User: How does a nanobody grip a mostly helical surface where a few hydrophobic side chains lie among many charged ones, mainly acidic? That is the problem at this site on a DUF3310 domain-containing protein.

Target: MTEEKINHPAHYNQLPHEVIEIVADRDFCSGNVVKYLMRAPYKGNAVDDLKKARWYLIWLLEHNYPIGSRDLYHKEYRMTCENANAISGPGAGEISKAIKLFVSGYGEEALAAIDKAIDEQESEK

Starting nanobody: QVQLQESGGGLVQPGGSLRLSCAASGSISNFFSMGWYRQPPGKQREWVATITRRGSTLYADSVKGRFAISRDNAKNTVYLQMNDLKPEDTAVYYCNASGRYGGSWGQGTQVTVSS

Folding the sequences together gives this model.
């Protein structure tokens, strides 16, 4: 283990904005949806993170909690979309789509995109 | 656990049509989305179409304009109308439902497009 891995996880250099800047003002569940979706492409086991995001999204949908950004013109919405557009690696297309659908308020469609990403990655094995 | 059963597959000539049905053993209004995947011979399973609980429809690019997904909540059934079928549409078609405890899958129905 190195200090670089603790202070500068590998995925920091691949996204325009630090995830904490995006999710700090979100409630716990919605923040975790965004966090795990943005982290998944940069972890060795993306499926685990996609399933975590899925779990929190299901909770929001079942309890009718707000899904999207509270202000579509606000800095958080813009930073979220910029990170989504910068995602690369396995599953990037569906993960980027899921993030954009989520912050736009389309929770059921975001869930569908997450499920597609999981199936694609499990099918590769 | 809700069980899903596909039907309506078969052999059809290129340019023909089929309508697949996916009957659920319980209410489909409890799922956040339902959809269709397919597995062509010797290939990995691929997504085809999704209908959300709110009624939004999503399609893979390869089937847009030719396939239409719909549902009938009273019959607990999801449909896939497949028009202008092509040999590359040959696959086992699986119904899928997304709910709290993960996805439910049917057993599949064979669609073969051949002259």
């Amino acid at each position: 283990m190195t200090e670089e891995k603790i202070n500068h996880p590998a995925h920091y250099n691949q996204l325009p904005h630090e995830v904490i800047e995006i999710v700090a003002d979100r409630d716990f569940c919605s923040g975790n949806v965004v966090k795990y979706l943005m982290r998944a492409p940069y972890k060795g086991n993306a499926v685990d993170d996609l399933k975590k995001a899925r779990w929190y999204l299901i909770w929001l949908l079942e309890h009718n909690y707000p899904i999207g950004s509270r202000d579509l013109y606000h800095k958080e919405y813009r930073m979220t979309c910029e990170n989504a557009n910068a995602i690369s690696g396995p599953g990037a297309g569906e993960i980027s789509k899921a993030i954009k659908l989520f912050v736009s308020g389309y929770g059921e469609e975001a869930l569908a995109a997450i499920d597609k990403a999981i199936d694609e990655q499990e099918s590769e094995k | 656990q809700v069980q899903l059963q596909e039907s309506g597959g078969g052999l059809v000539q290129p340019g023909g049509s089929l309508r697949l049905s996916c009957a659920a053993s319980g209410s489909i209004s409890n799922f956040f989305s339902m959809g269709w995947y397919r597995q062509p011979p010797g290939k990995q399973r691929e997504w085809v179409a999704t209908i959300t609980r709110r009624g939004s429809t999503l399609y893979a690019d390869s089937v847009k304009g030719r396939f239409a997904i719909s549902r009938d909540n009273a019959k607990n059934t999801v449909y896939l109308q497949m028009n202008d079928l092509k040999p590359e549409d040959t696959a086992v078609y699986y119904c899928n439902a997304s709910g709290r405890y993960g996805g439910s899958w049917g057993q599949g129905t064979q669609v073969t497009v051949s002259s």

Reply: It has to cover the hydrophobic patch while leaving nearby charges paired or in water. At the start, binder F32 rests on target I58, L61, E62 and L111, while binder R45, R53 and R100 form salt bridges with target D119, E108 and E62, respectively. Numbering is sequential along each chain, and both chains have an R54. All structures and binding outcomes here are computed, not measured.

User: Could you check whether S56G with G99P gives the target a stronger partner than the starting nanobody?

Reply: No, a far weaker one is predicted, with no reliable pose. In the starting binder, S56 in CDR2 hydrogen-bonds to target E109, and the G99 backbone in CDR3 to target R54. Glycine removes the hydroxyl and proline restricts the backbone, so either substitution could be responsible.

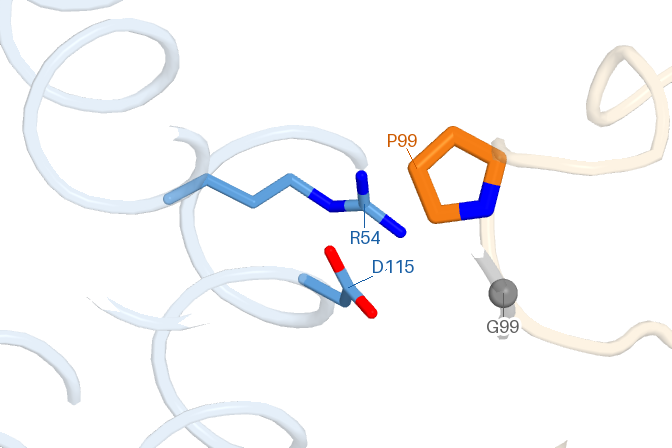
G99P is overlaid on the earlier pose near target R54 and D115, with the old residue gray, the new one orange and the target blue. Each close-up shows one of several predicted models, with close polar atoms joined by dashes; the text follows the consensus of the predictions, so the two can differ.

User: How should S56H rank against the starting design?

Reply: Below it, in the predictions. Histidine keeps the hydrogen bond to target E109 but loses serine's packing there, and binder R100 stops packing against target E62. The ring may fit less snugly than a small hydroxyl.

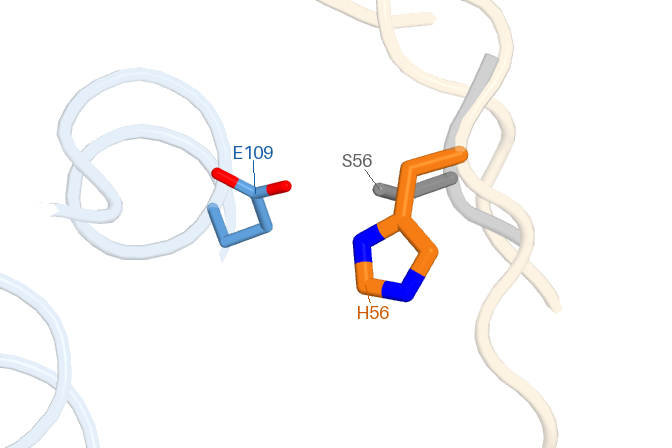
S56H is shown beside target E109.

User: Does R53N retain, exceed or fall short of the starting design's binding?

Reply: It is predicted to fall far short. Binder R53 in CDR2 holds target E108 through a backbone hydrogen bond and a salt bridge, whereas this candidate cannot be placed confidently. Short, neutral asparagine probably suits this acidic edge poorly.

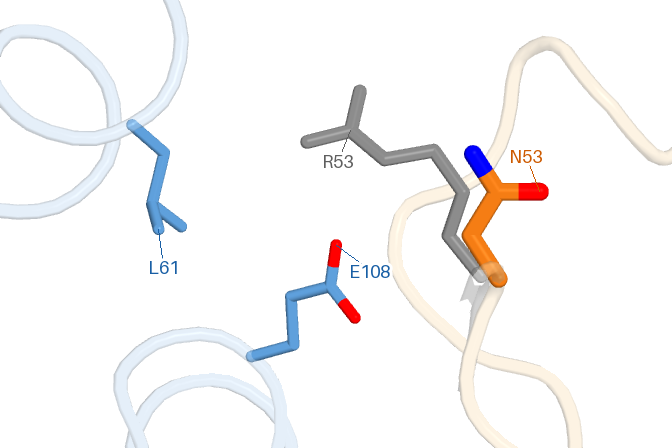
R53N appears with target L61 and E108.

User: Good or bad for binding: N30S with G102L?

Reply: Good, by prediction, and both carry forward. Binder position 30 in CDR1 makes no lasting contact either way. In CDR3, G102 only grazes target R54, while leucine lies against target K51 and R54, whose long carbon stems offer hydrophobic surface. That packing is a plausible cause, though the substitutions are not separated.

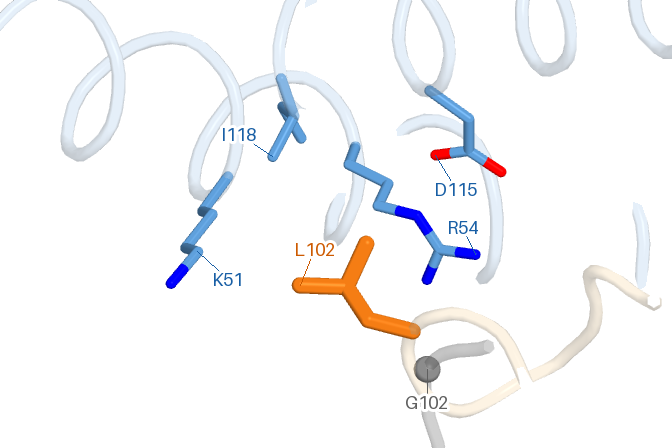
G102L is shown among target K51, R54, D115 and I118.

User: True or false: T52S would outperform the best design so far.

Reply: False, it is expected to underperform badly. Binder T52 in CDR2 sits against target E108 and E109, and with serine no dependable pose emerges. Serine keeps the hydroxyl, so threonine's methyl group may be needed for packing or loop shape.

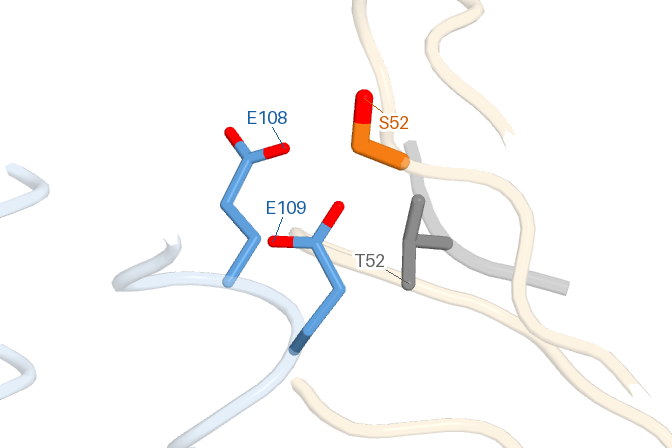
T52S is drawn with target E108 and E109.

User: Would F32L give the target a stronger partner?

Reply: No, the modelled partner is much weaker. Binder F32 in CDR1 spans target I58, L61, E62, E108 and L111, while the leucine candidate has no convincing placement. Leucine is hydrophobic too, but presumably cannot replace the broad, flat ring.

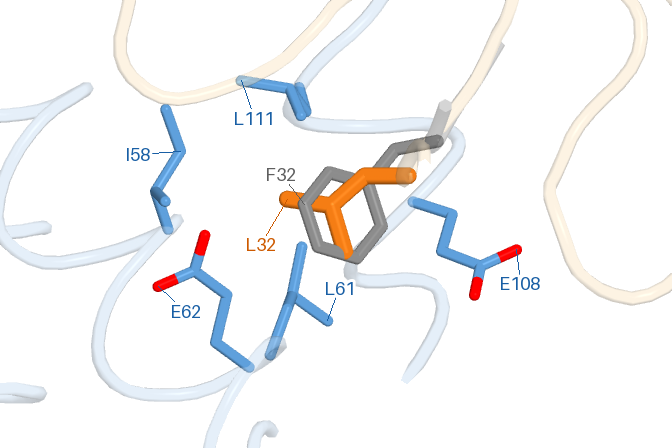
F32L appears among target I58, L61, E62, E108 and L111.

User: Where does S56N with S98Q rank against the best design so far?

Reply: Far below it in predicted binding. Binder N56 keeps the hydrogen bond to target E109 but loses the packing. In CDR3, S98 hydrogen-bonds to target R54 and D115, whereas glutamine merely leans on D115. Both sites may prefer a small side chain, but the blame cannot be divided.

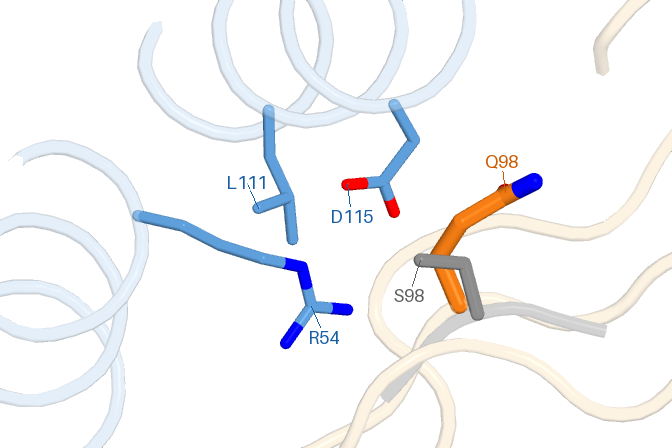
S98Q is shown with target R54, L111 and D115.

User: Determine whether R53Q with S56P retains, exceeds or falls short of the best design so far.

Reply: Its computed binding falls far short, and its pose is uncertain. Glutamine removes the charge that binder R53 pairs with target E108. Proline removes the hydroxyl that binder S56 offers target E109 and may distort CDR2. Either could account for the drop.

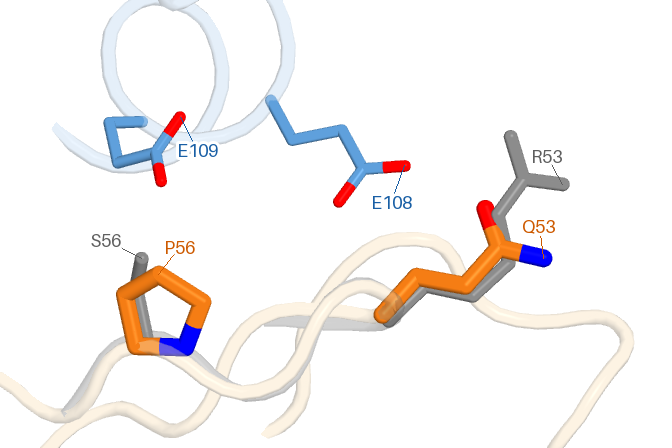
R53Q and S56P are overlaid on the earlier pose beside target E108 and E109.

User: Is R100Y good or bad for binding?

Reply: Very bad, the prediction says. Binder R100 in CDR3 has a salt bridge to target E62 and a backbone hydrogen bond to target R54. Tyrosine yields no trustworthy pose, perhaps because a neutral ring cannot replace that charge pairing.

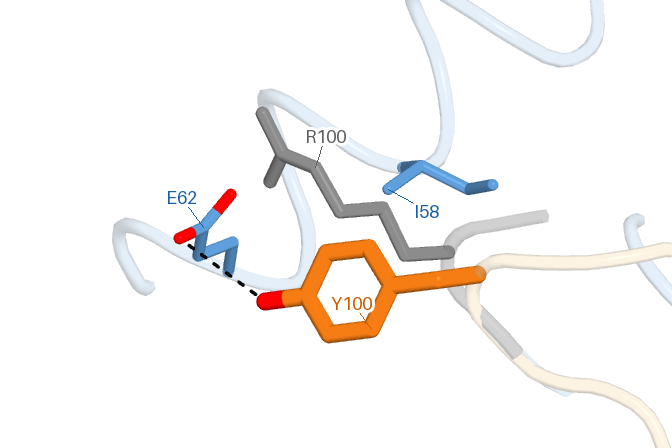
R100Y appears beside target I58 and E62.

User: True or false: T57L with L58M would outperform the best design so far.

Reply: True, it is predicted to, and both CDR2 substitutions are kept. Binder position 57 has no stable target contact before or after. Binder L58 no longer touches the target steadily in the preceding design, whereas methionine packs against target E109. Its flexible chain may reach the glutamate's stem more easily, though an indirect contribution from T57L remains possible.

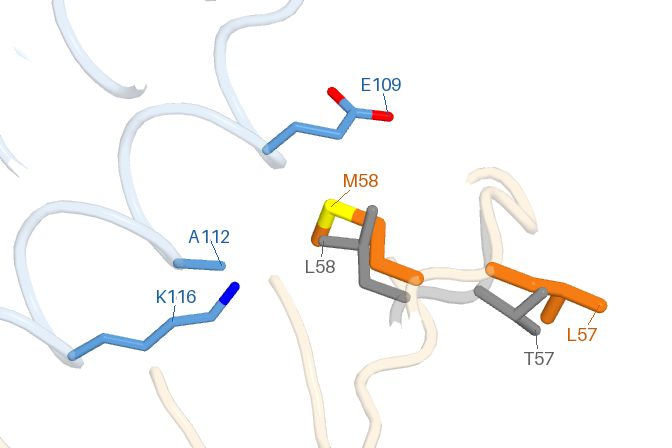
T57L and L58M are shown with target E109, A112 and K116.

User: Could you check whether F32S with R100L makes a stronger partner?

Reply: No, a far weaker one is expected, without a settled pose. Serine removes the ring covering target I58, L61 and L111, and leucine cannot form a salt bridge with target E62. Hydrophobic cover and charge pairing disappear together, so their separate costs are unknown.

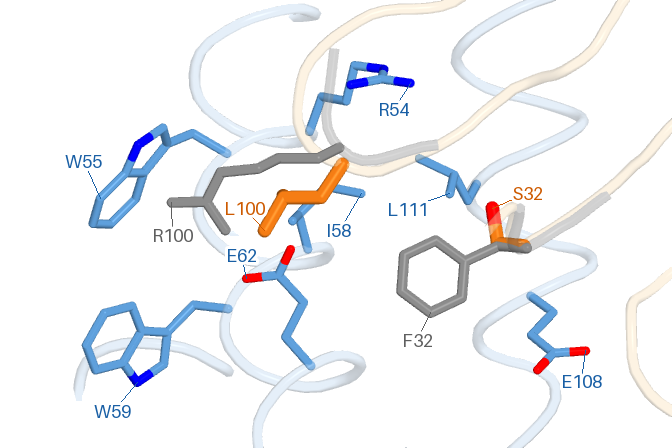
F32S and R100L are overlaid on the earlier pose near target residues including R54, I58, E62 and L111.

User: How should F32Y with R54G be ranked?

Reply: About level with the best design so far in predicted binding, so neither is kept. Tyrosine still covers target I58, L61 and L111, though not E62 or E108. Binder G54 in CDR2 keeps the backbone hydrogen bond to target E108 but loses arginine's salt bridge to target E109. Binder Q44 also loses a hydrogen bond to the target E120 backbone. Another aromatic ring seems tolerable and that salt bridge dispensable, unless the substitutions offset each other.

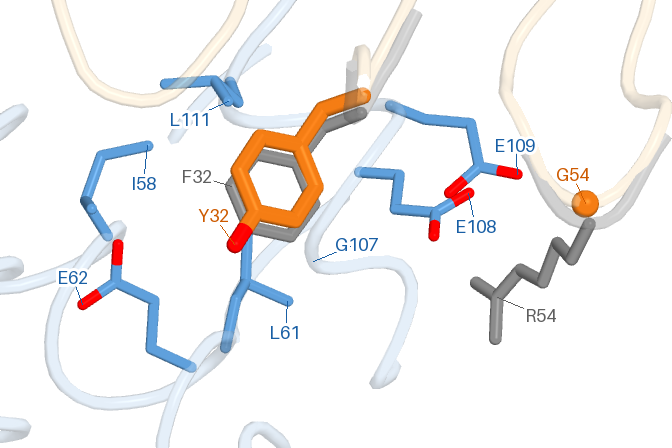
F32Y and R54G appear with target residues including I58, L61, E108, E109 and L111.

User: Does S98F with R100M retain, exceed or fall short of the best design so far?

Reply: It falls well short in the predictions, with no credible placement. Phenylalanine puts bulk where binder S98 hydrogen-bonds to target R54 and D115, and methionine removes the charge facing target E62. Either loss of polar pairing could matter.

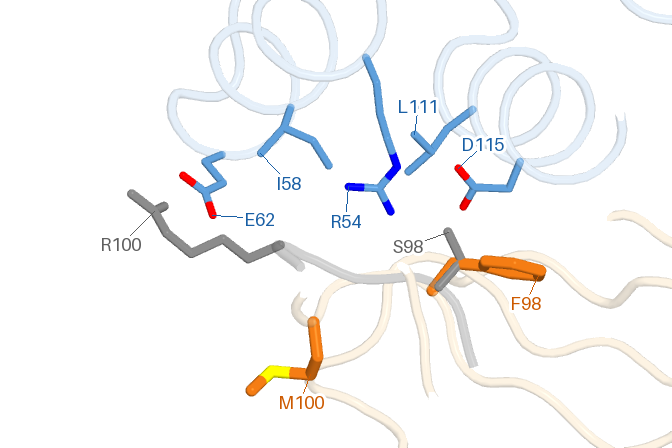
S98F and R100M are overlaid on the earlier pose with target R54, I58, E62, L111 and D115.

User: Good or bad for binding: F32L, now alongside T57L and L58M?

Reply: Bad, as modelled, though less severely than before. Leucine reaches target I58, L61 and L111 but misses E62 and E108. Binder T52 gains a hydrogen bond to target E108, and binder M58 meets target A112. Meanwhile, binder R100 loses its backbone bond to target R54, and binder L102 leaves target I118. Tyrosine touches the same three residues as leucine, so aromatic shape may matter more than which neighbors are reached.

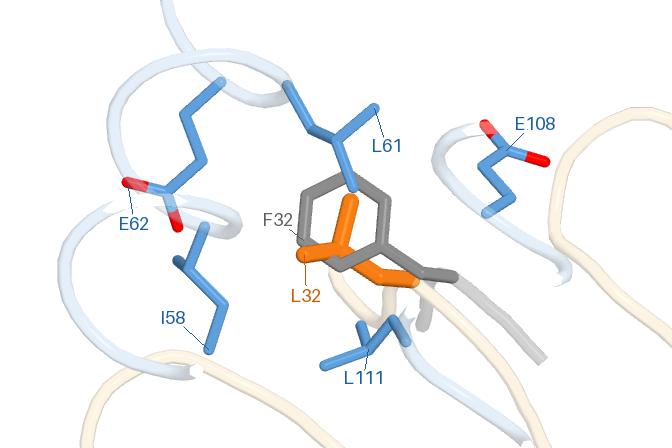
F32L is drawn against target I58, L61, E62, E108 and L111.

User: True or false: R53K would outperform the best design so far.

Reply: False, the two are predicted roughly to tie, and arginine stays. Lysine keeps the backbone hydrogen bond to target E108 without the salt bridge, while binder T52 gains a hydrogen bond to that glutamate. Given the asparagine result, a long, positive side chain may matter more than that particular bridge.

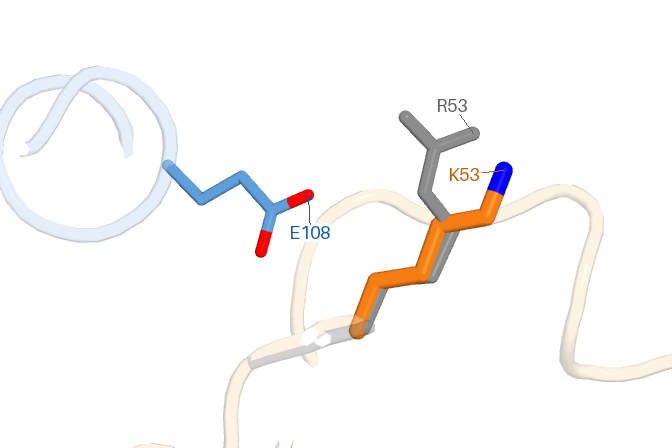
R53K is shown beside target E108.

User: Does R100I give the target a stronger partner?

Reply: No, a weaker one is predicted. Isoleucine preserves the backbone hydrogen bond to target R54 but loses the salt bridge to target E62, and binder F32 slips off target E108. As with tyrosine, the missing positive charge is a likely cause.

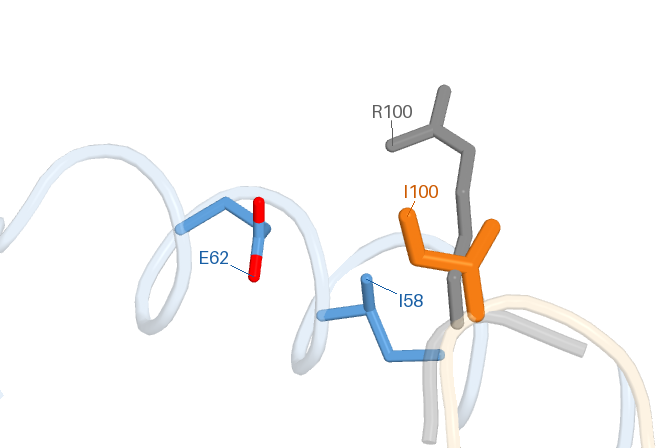
R100I appears with target I58 and E62.

User: Where should F31I rank against the best design so far?

Reply: Above it in computed binding, so it carries forward. Neither side chain at this CDR1 position touches the target consistently. Binder S98 gains packing against target L111, while binder R100 loses its backbone bond to target R54 and binder L102 loses contact with target I118. These shifts do not clearly explain the gain.

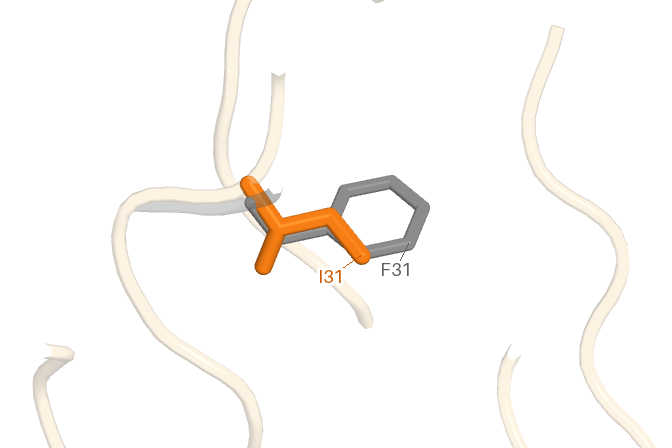
F31I is shown with no target residue close enough to draw.

User: Determine whether S98R with Y101L retains, exceeds or falls short of that design's binding.

Reply: It is expected to fall far short. At binder position 98, arginine trades serine's packing on target L111 and hydrogen bond to target D115 for packing on D115 and a salt bridge to target D119. In the binder framework, R45 loses its bridge to D119 and W105 its packing there, although Y37 gains a hydrogen bond to it. Binder Y101 only brushes target R54, whereas L101 and neighboring R100 gain backbone bonds to it. The new arginine may compete with the framework for the aspartate, but its effect is not isolated.

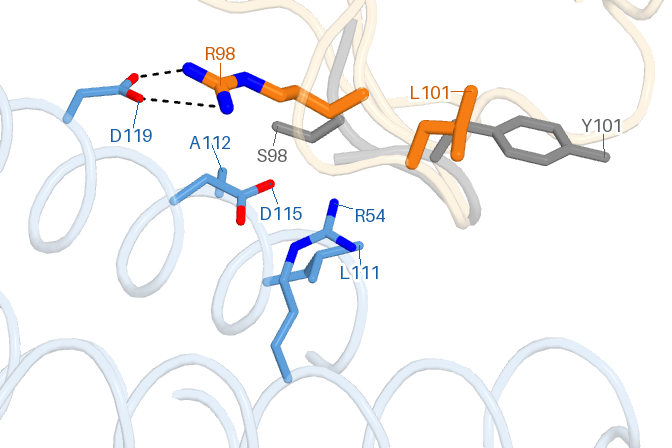
S98R and Y101L appear with target R54, L111, A112, D115 and D119.

User: Good or bad for binding: F32L with R100Y?

Reply: Very bad, according to the prediction. Binder L32 keeps only target L61 and L111, while binder Y100 rests on target I58 and E62 without a salt bridge. Binder S98 regains a hydrogen bond to target R54 but leaves target L111, and binder W105 leaves target D119. Each substitution is also unfavorable alone in earlier candidates, and the new ring apparently does not make up for the lost one.

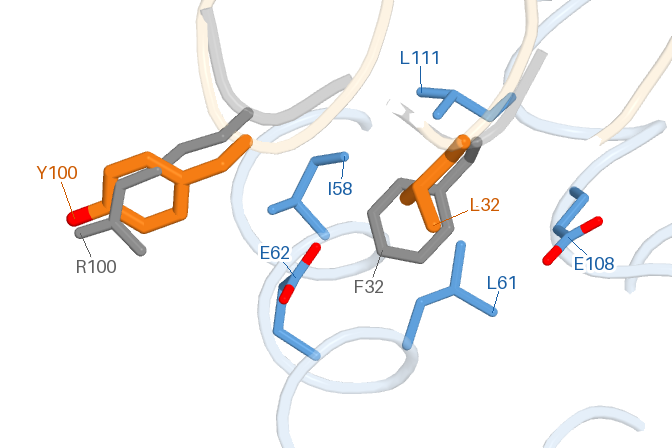
F32L and R100Y are shown among target I58, L61, E62, E108 and L111.

User: Which design is best overall, and what does this target want from a binder?

Reply: The best carries N30S, F31I, T57L, L58M and G102L. It is predicted to bind far better than the start, with a confidently modelled interface.

Final nanobody: QVQLQESGGGLVQPGGSLRLSCAASGSISSIFSMGWYRQPPGKQREWVATITRRGSLMYADSVKGRFAISRDNAKNTVYLQMNDLKPEDTAVYYCNASGRYLGSWGQGTQVTVSS

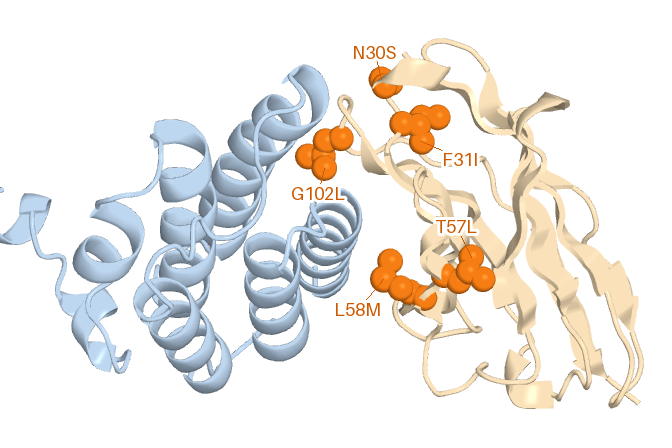
The whole final complex is shown with the target pale blue, the binder pale orange and the side chains that differ from the start as orange spheres.

The predictions favor an aromatic ring at binder position 32 over target I58, L61 and L111, flanked by positive side chains: arginine at binder 100 for target E62, and arginine or lysine at binder 53 near target E108. They favor small hydroxyl residues at the close polar contacts, with binder T52 and S56 against target E109 and binder S98 against target D115, although S98 is only ever changed alongside another residue. Binder framework residues Y37, R45 and W105 gather around target D119.

At the margins, the favored design lays binder M58 and L102 against charged target side chains, probably along their carbon stems, though each arrives with a second substitution. Isoleucine at binder 31 is favored without any steady contact. The predictions argue against leucine at binder 32, neutral replacements at 53 or 100, serine at 52, histidine at 56 and, less certainly, bulk at 98 or proline in the contacting loops.